# A nanobody on the helical face of a response regulatory domain

The starting design was a 118-residue nanobody that rested its framework and its CDR1 and CDR3 loops against a mostly helical surface of the target, a response regulatory domain-containing protein from the Patescibacteria group.

Target: MGAKKTASRKEGKGGANTLVLVVEDDKFLRDLMVQKLKREGFAVDEAMDGEEALKHAKEITPSIILLDLILPGIDGFEVLRQLKAEAKNANVPVIILSNLGQREDIEKGMSLGAADFLIKAHFTPGEIVAKVKSIVGG

Starting nanobody: QVQLQESGGGLVQAGGSLRLSCAASGYDFSKLTFGWYRQAPGKEREFVAAIETDGSTNYADSVKGRFTISRDNAKNTVYLQMNSLKPEDTAVYYCAAAEEGYLSTSYWGQGTQVTVSS

Computed backbone of the complex, before any changes:
Amino acid sequence: MGAKKTASRKEGKGGANTLVLVVEDDKFLRDLMVQKLKREGFAVDEAMDGEEALKHAKEITPSIILLDLILPGIDGFEVLRQLKAEAKNANVPVIILSNLGQREDIEKGMSLGAADFLIKAHFTPGEIVAKVKSIVGG
Amino acid sequence: QVQLQESGGGLVQAGGSLRLSCAASGYDFSKLTFGWYRQAPGKEREFVAAIETDGSTNYADSVKGRFTISRDNAKNTVYLQMNSLKPEDTAVYYCAAAEEGYLSTSYWGQGTQVTVSS
Repeated sequence: MGAKKTASRKEGKGGANTLVLVVEDDKFLRDLMVQKLKREGFAVDEAMDGEEALKHAKEITPSIILLDLILPGIDGFEVLRQLKAEAKNANVPVIILSNLGQREDIEKGMSLGAADFLIKAHFTPGEIVAKVKSIVGG
Repeated sequence: QVQLQESGGGLVQAGGSLRLSCAASGYDFSKLTFGWYRQAPGKEREFVAAIETDGSTNYADSVKGRFTISRDNAKNTVYLQMNSLKPEDTAVYYCAAAEEGYLSTSYWGQGTQVTVSS
């Protein structure tokens, strides 16, 4: 029964008022990214698919979103489009973090308003965190 | 590319012990991070334990003190020693792996059934 106090105390300083929404359907990859962000002091919310991502963004406006394009149900491009169509989310930076990496995919994501497009195979969790900090002023 | 095969599941009485194994091939074992997950009927897959390339471990609160994850780089195998088993530990247990330093791809085994009778 100690998980709550351990997680919040160890991870709460560096970005405590910065909420990152991580959208990733693979449980293991999501857990790894969430743990890394929490260790860097971010508050973190999770979504396992596009519908959950849209719901969470509607309820609480995150400071930044890490969005995989390959999701069950609503794909990540459509999630991005809907996020940017909502006034309260229009200025929330979205980093696409995906294994898709063809020029066409990158151009589409950027045209839909992504702040950046990171191909997962090219970036470590630490490098992803550095990008998050650079965008949110960490 | 990474292939994972779990073994060691079975039927055990409450209070008993089992040791699960996850044999990994197709990549440099020493550069893989591993996790154990479980899924009971009608529930979502949940985290059990993880072990990093440097040997650092992490556990779900529900299993702390009862389960131990370990790795044997010489045998390319990850273990989950499960002690003081309870009926609520009944689930299919899955081994997961990811390459150190990247979040691009995860690998999952087929799962092994653990059934704890009261």

All structures and outcomes here were computed, and none was confirmed by experiment. Numbering is sequential along each chain and follows no antibody scheme.

Target F28 lay at the centre of the site, against binder Y37, A96, A98 and W108. Binder Y37 also met target K27 and hydrogen-bonded to target D31, binder T33 leaned on target L32, and binder S106 hydrogen-bonded to target D26. Each trial modified the best design so far, called the reference. Residues below are the binder's unless assigned to the target.

## CDR3 beside target D26 and F28

Carrying F34→Y + Y102→D + S104→Y + S106→Y, the binder was predicted to bind far worse than the reference. It could not be placed reliably on the target. Replacing the serine bonded to target D26 with a bulky ring was one plausible cause among several.

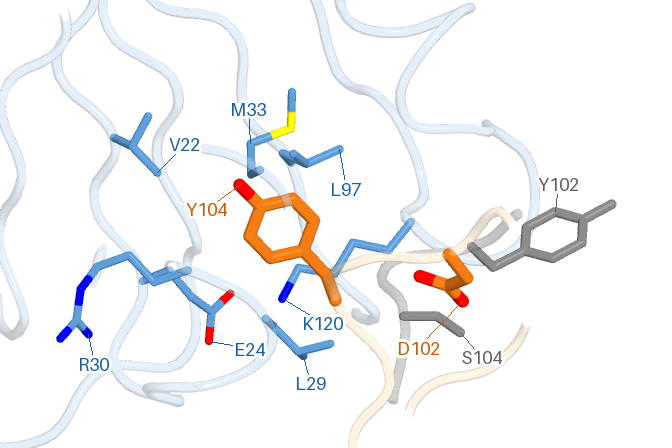
Y102→D and S104→Y overlaid on the earlier pose near target L29 and K120, with old side chains gray, new ones orange and target residues blue. The close-ups each come from a single predicted structure, whose polar contacts are dashed; the text goes by what most predictions agree on, which may be fewer bonds.

The next trial assessed G35→S + N58→S + S104→E + S106→A; in prediction, the binder fell far short of the reference. Its position was again uncertain. Alanine lacks the hydroxyl that S106 could offer target D26, although the other substitutions may also have contributed.

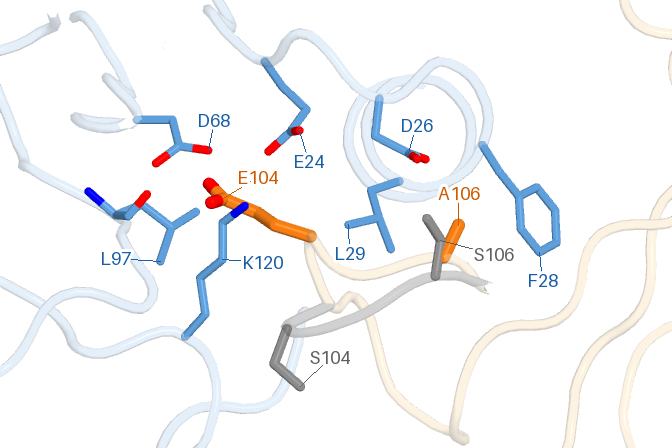
S104→E and S106→A overlaid on the earlier pose near target E24, D26 and K120.

Taken alone, A96→G was expected to make the binder hold the target less tightly than the reference did. The alanine had rested against target F28, which glycine only grazed. Even one methyl group appeared to matter in enclosing that ring.

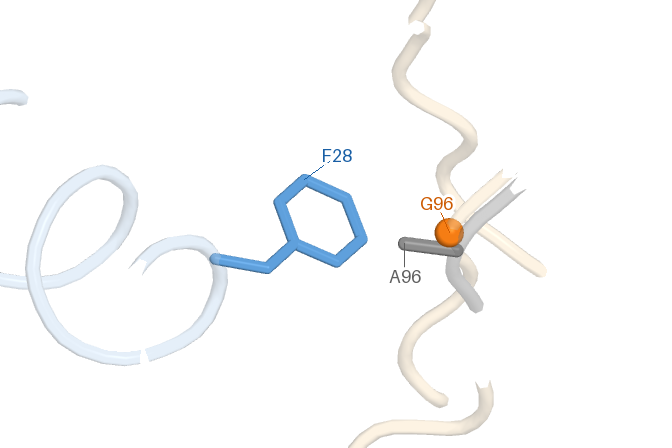
A96→G beside target F28.

With S106→F, predicted binding was far worse than for the reference. No dependable arrangement of the complex emerged. Phenylalanine cannot donate a side-chain hydrogen bond to target D26, and its ring may have been too large for the space.

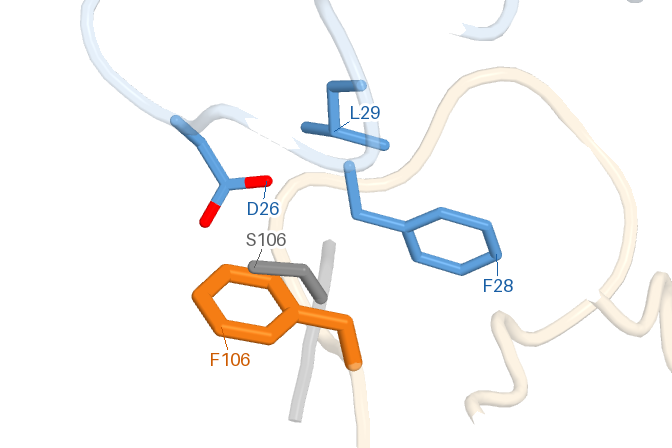
S106→F near target D26, F28 and L29.

When S106→N was assessed, the modelled binder greatly underperformed the reference. It too lacked a trustworthy placement. Asparagine can donate hydrogen bonds, so polarity alone seemed insufficient, and the bond to target D26 probably depended on serine's short reach and geometry.

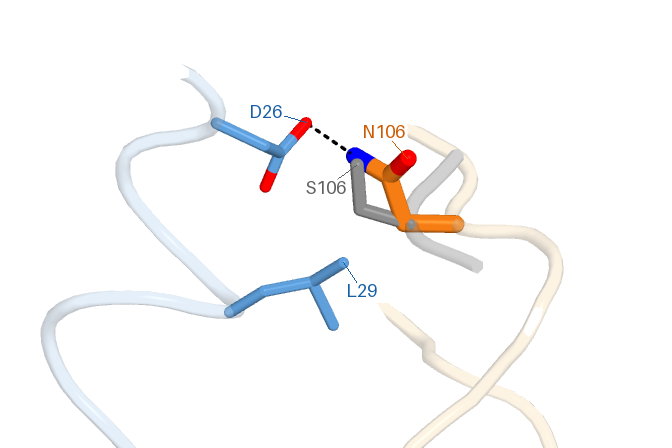
S106→N near target D26 and L29.

## The CDR3 tip and its neighbours

Taken together, E52→L + G101→L + Y102→K + S104→G gave predicted binding about as tight as that of the reference, and were not kept. Position 52 made no lasting contact either way, while positions 101 and 102 still skimmed the region around target F123. Backbone hydrogen bonds appeared from G104 to target N99 and from L103 to target F123, and T33 settled against target F28, all without net benefit.

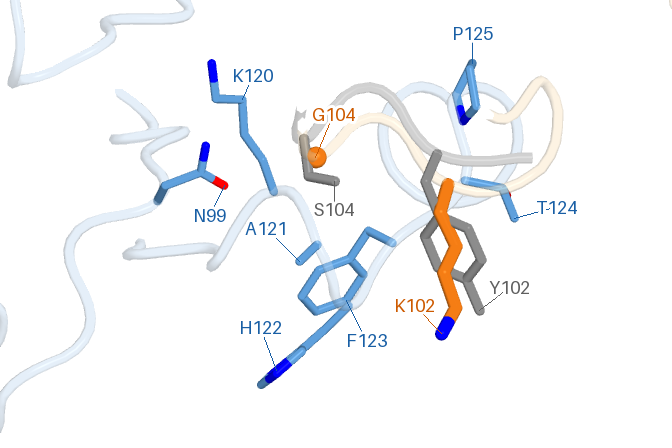
Y102→K and S104→G near target N99 and K120 through P125.

Carrying Y102→R, the binder was predicted to bind better and became the reference. Tyrosine had brushed target K120, F123, T124 and P125, and arginine touched target A121 and P125 just as lightly. Elsewhere, T33 gained packing with target F28, and W108 with target K27. Arginine's own contacts did not explain the gain, which may have come from a subtle reseating.

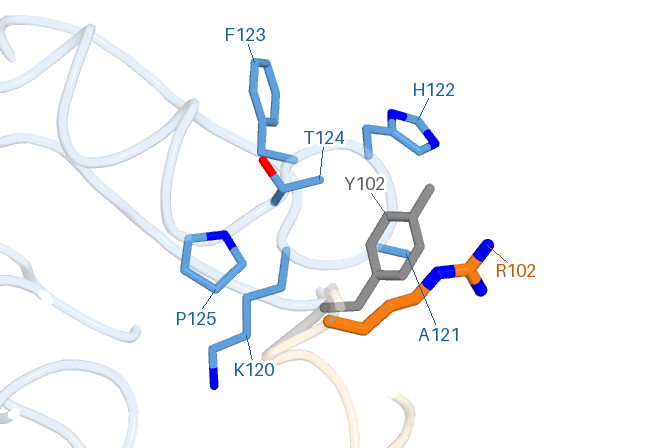
Y102→R beside target K120 through P125.

A trial of T57→L + R102→S + S104→N + S106→M left the binder far behind the reference in prediction. In the reference, S104 lay against target K120 and A121 with a backbone hydrogen bond to target N99, while S106 engaged target D26 and L29. The variant had no reliable pose, consistent with the earlier replacements of S106.

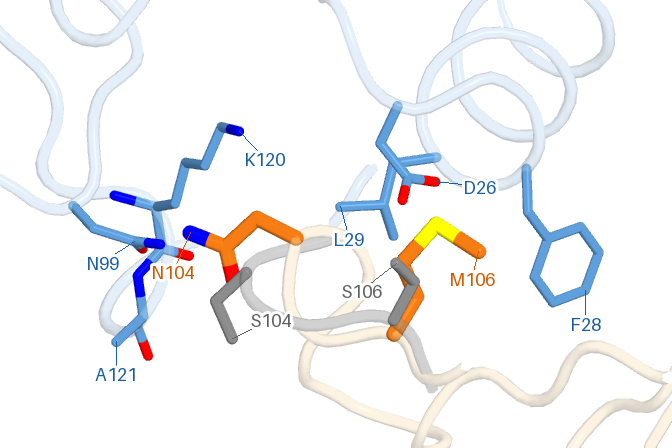
S104→N and S106→M overlaid on the earlier pose near target D26, N99 and K120.

On its own, T105→S was expected to match the reference in affinity, and was not retained. Both side chains only grazed target L29, suggesting that threonine's methyl group contributed little.

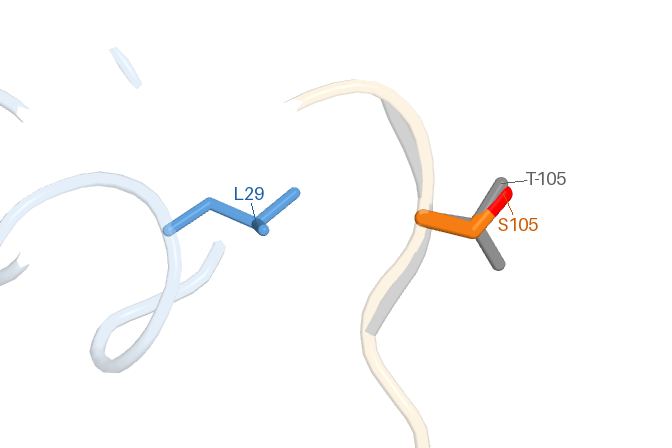
T105→S beside target L29.

## CDR1 over target F28 and L32

Bearing T33→A + N58→T + A97→K + T105→V, the binder was computed to bind far worse than the reference. Its placement became unreliable. Alanine shortened a side chain that had pressed on target F28, and lysine brought bulk and charge near the same ring, but neither effect was isolated.

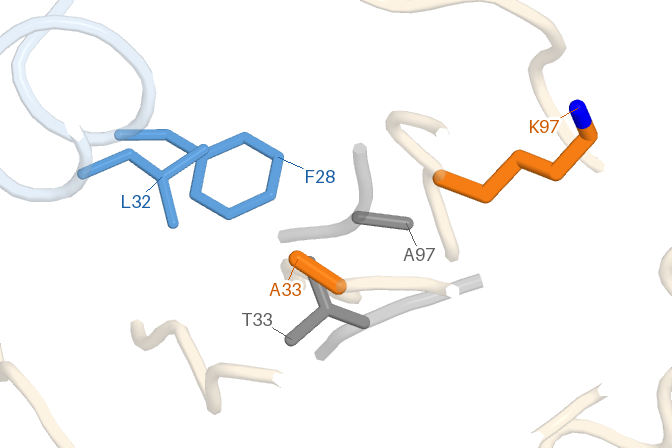
T33→A and A97→K near target F28 and L32.

The following trial assessed T33→A + G35→D + E52→D + G101→N; the modelled binder underperformed the reference by a wide margin. A33 kept only a faint contact with target F28, and W108 lost its packing with target K27. D35 and S106 now lay against target F28, but D35 also sat close to target D31. Repulsion between those carboxylates may have outweighed the added packing.

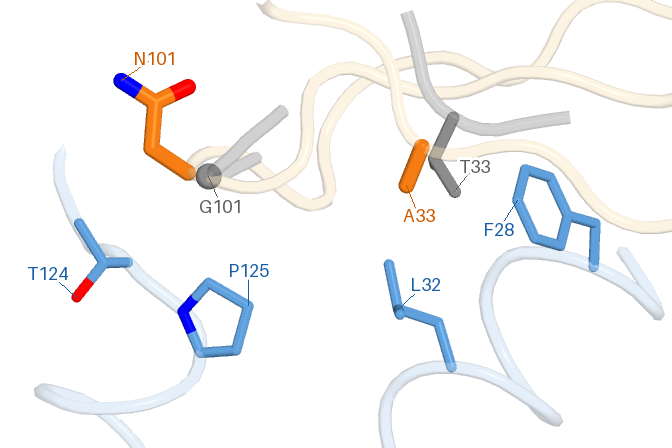
G101→N and T33→A with target F28, L32, T124 and P125.

As a group, F34→Y + G35→K + A97→S + G101→T gave far weaker predicted binding than the reference. No credible pose remained to inspect. G35 had lain at the edge of target F28, and its replacements by serine, aspartate and lysine all accompanied large losses. Space there may be limited, although none was tested alone.

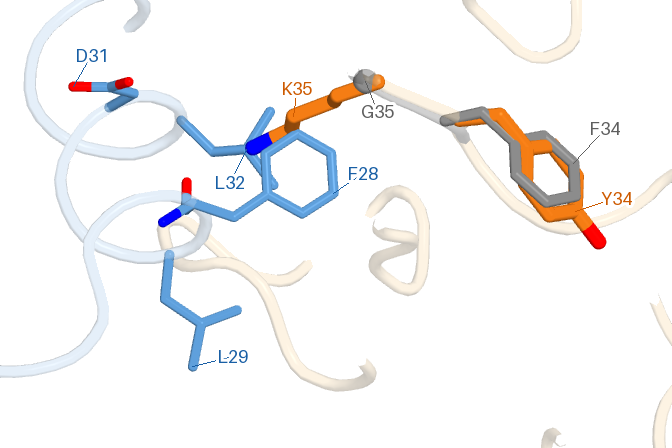
G35→K and F34→Y overlaid on the earlier pose near target F28, D31 and L32.

Carrying T33→I, the binder was predicted to bind worse than the reference. Threonine had fitted against target F28, whereas isoleucine only brushed target F28 and L32. The larger side chain apparently sat poorly in this pose, and new packing between R102 and target A121 did not compensate.

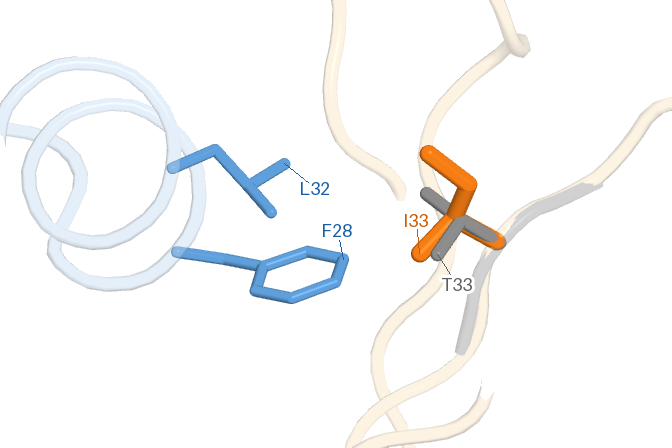
T33→I near target F28 and L32.

## The loops along the target helix and around target P125

When N58→Y + A98→L + G101→H + S104→G was assessed, the binder outperformed the reference in prediction and replaced it. N58 had scarcely reached target Q35, but Y58 lay along target L32, Q35, K36 and R39 and hydrogen-bonded to that lysine. Tyrosine suits such a surface, offering a ring to the aliphatic stems of long side chains and a hydroxyl to their tips. L98 kept the contact with target F28 and added target L29, while H101 and G104 made only light contacts.

The pose also shifted. Framework R45 gained a backbone hydrogen bond to target K27, F47 met target D31 and Q35, and L103 lost its packing with target L32, M33 and P125. No single substitution could be credited.

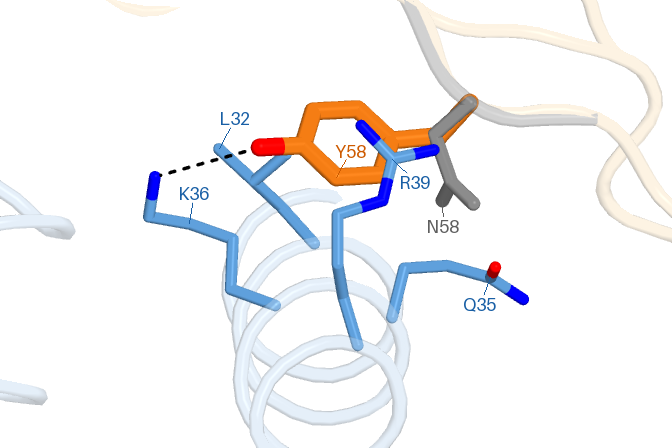
N58→Y near target L32, Q35, K36 and R39, with the old binder overlaid on the new pose.

Taken alone, the Y59→S variant was expected to bind about as tightly as the reference, which stayed in place. Either residue merely skimmed target Q35, so this ring seemed dispensable. L103 gained contact with target L29 and P125 to no evident advantage.

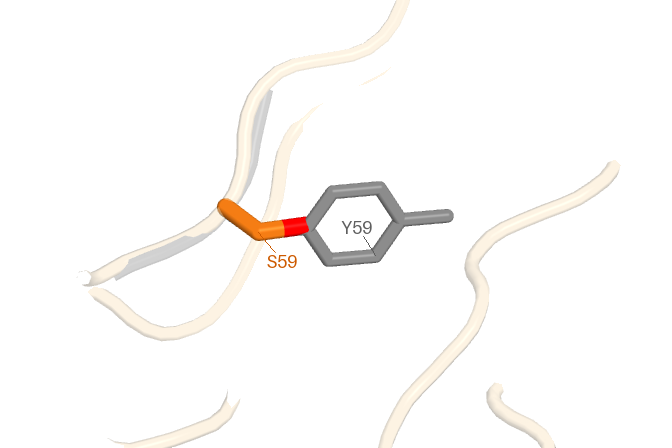
Y59→S, with no target residue near enough to be drawn.

With G104→R, the binder was predicted to bind like the reference, and glycine was kept. Arginine made only glancing contact with target D26 and N99, much as glycine had, and formed no salt bridge. L103 again came to rest on target P125.

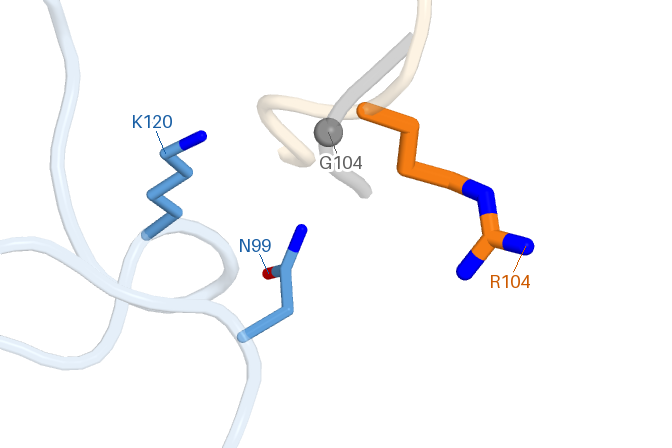
G104→R near target N99 and K120.

T33→I was assessed again; the modelled binder outperformed the reference and took its place. Where threonine had met target F28, isoleucine spanned target L32 and P125, both suitable nonpolar partners. L103 gained packing with target L29, T124 and P125, although Y58 lost its hydrogen bond to target K36. The same substitution had been unfavorable earlier, so the intervening shift in pose probably gave isoleucine a place to fit.

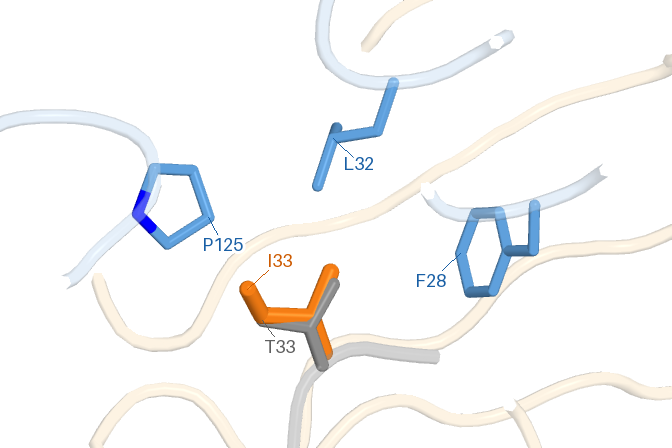
T33→I with target F28, L32 and P125.

## The interface as a whole

The best design carried T33→I + N58→Y + A98→L + G101→H + Y102→R + S104→G. It was predicted to bind far better than the starting nanobody, with a confidently modelled interface.

Final nanobody: QVQLQESGGGLVQAGGSLRLSCAASGYDFSKLIFGWYRQAPGKEREFVAAIETDGSTYYADSVKGRFTISRDNAKNTVYLQMNSLKPEDTAVYYCAALEEHRLGTSYWGQGTQVTVSS

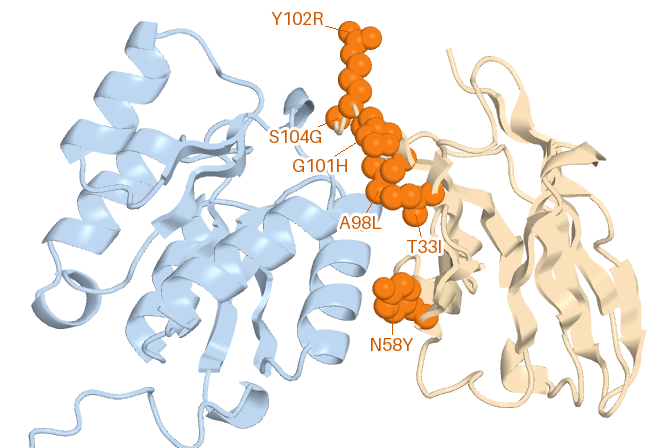
The final complex, with the target pale blue, the binder pale orange and side chains that differ from the start as orange spheres.

The predictions favored a close, largely nonpolar enclosure of target F28, formed by Y37, A50, A96 and L98, together with serine at 106 to bond with target D26. Along the target helix, the preferred design had aromatic residues at 47 and 58 and a salt bridge from E52 to target K36. Aliphatic I33 and L103 reached target P125, although isoleucine helped only after the pose had shifted. Arginine was preferred to tyrosine at 102, while positions 59, 104 and 105 tolerated the single substitutions tried.

The predictions argued against replacing S106 or removing the methyl group of A96. Less certainly, because those substitutions came in groups, they also argued against bulk or charge at 35 and 97, beside target F28.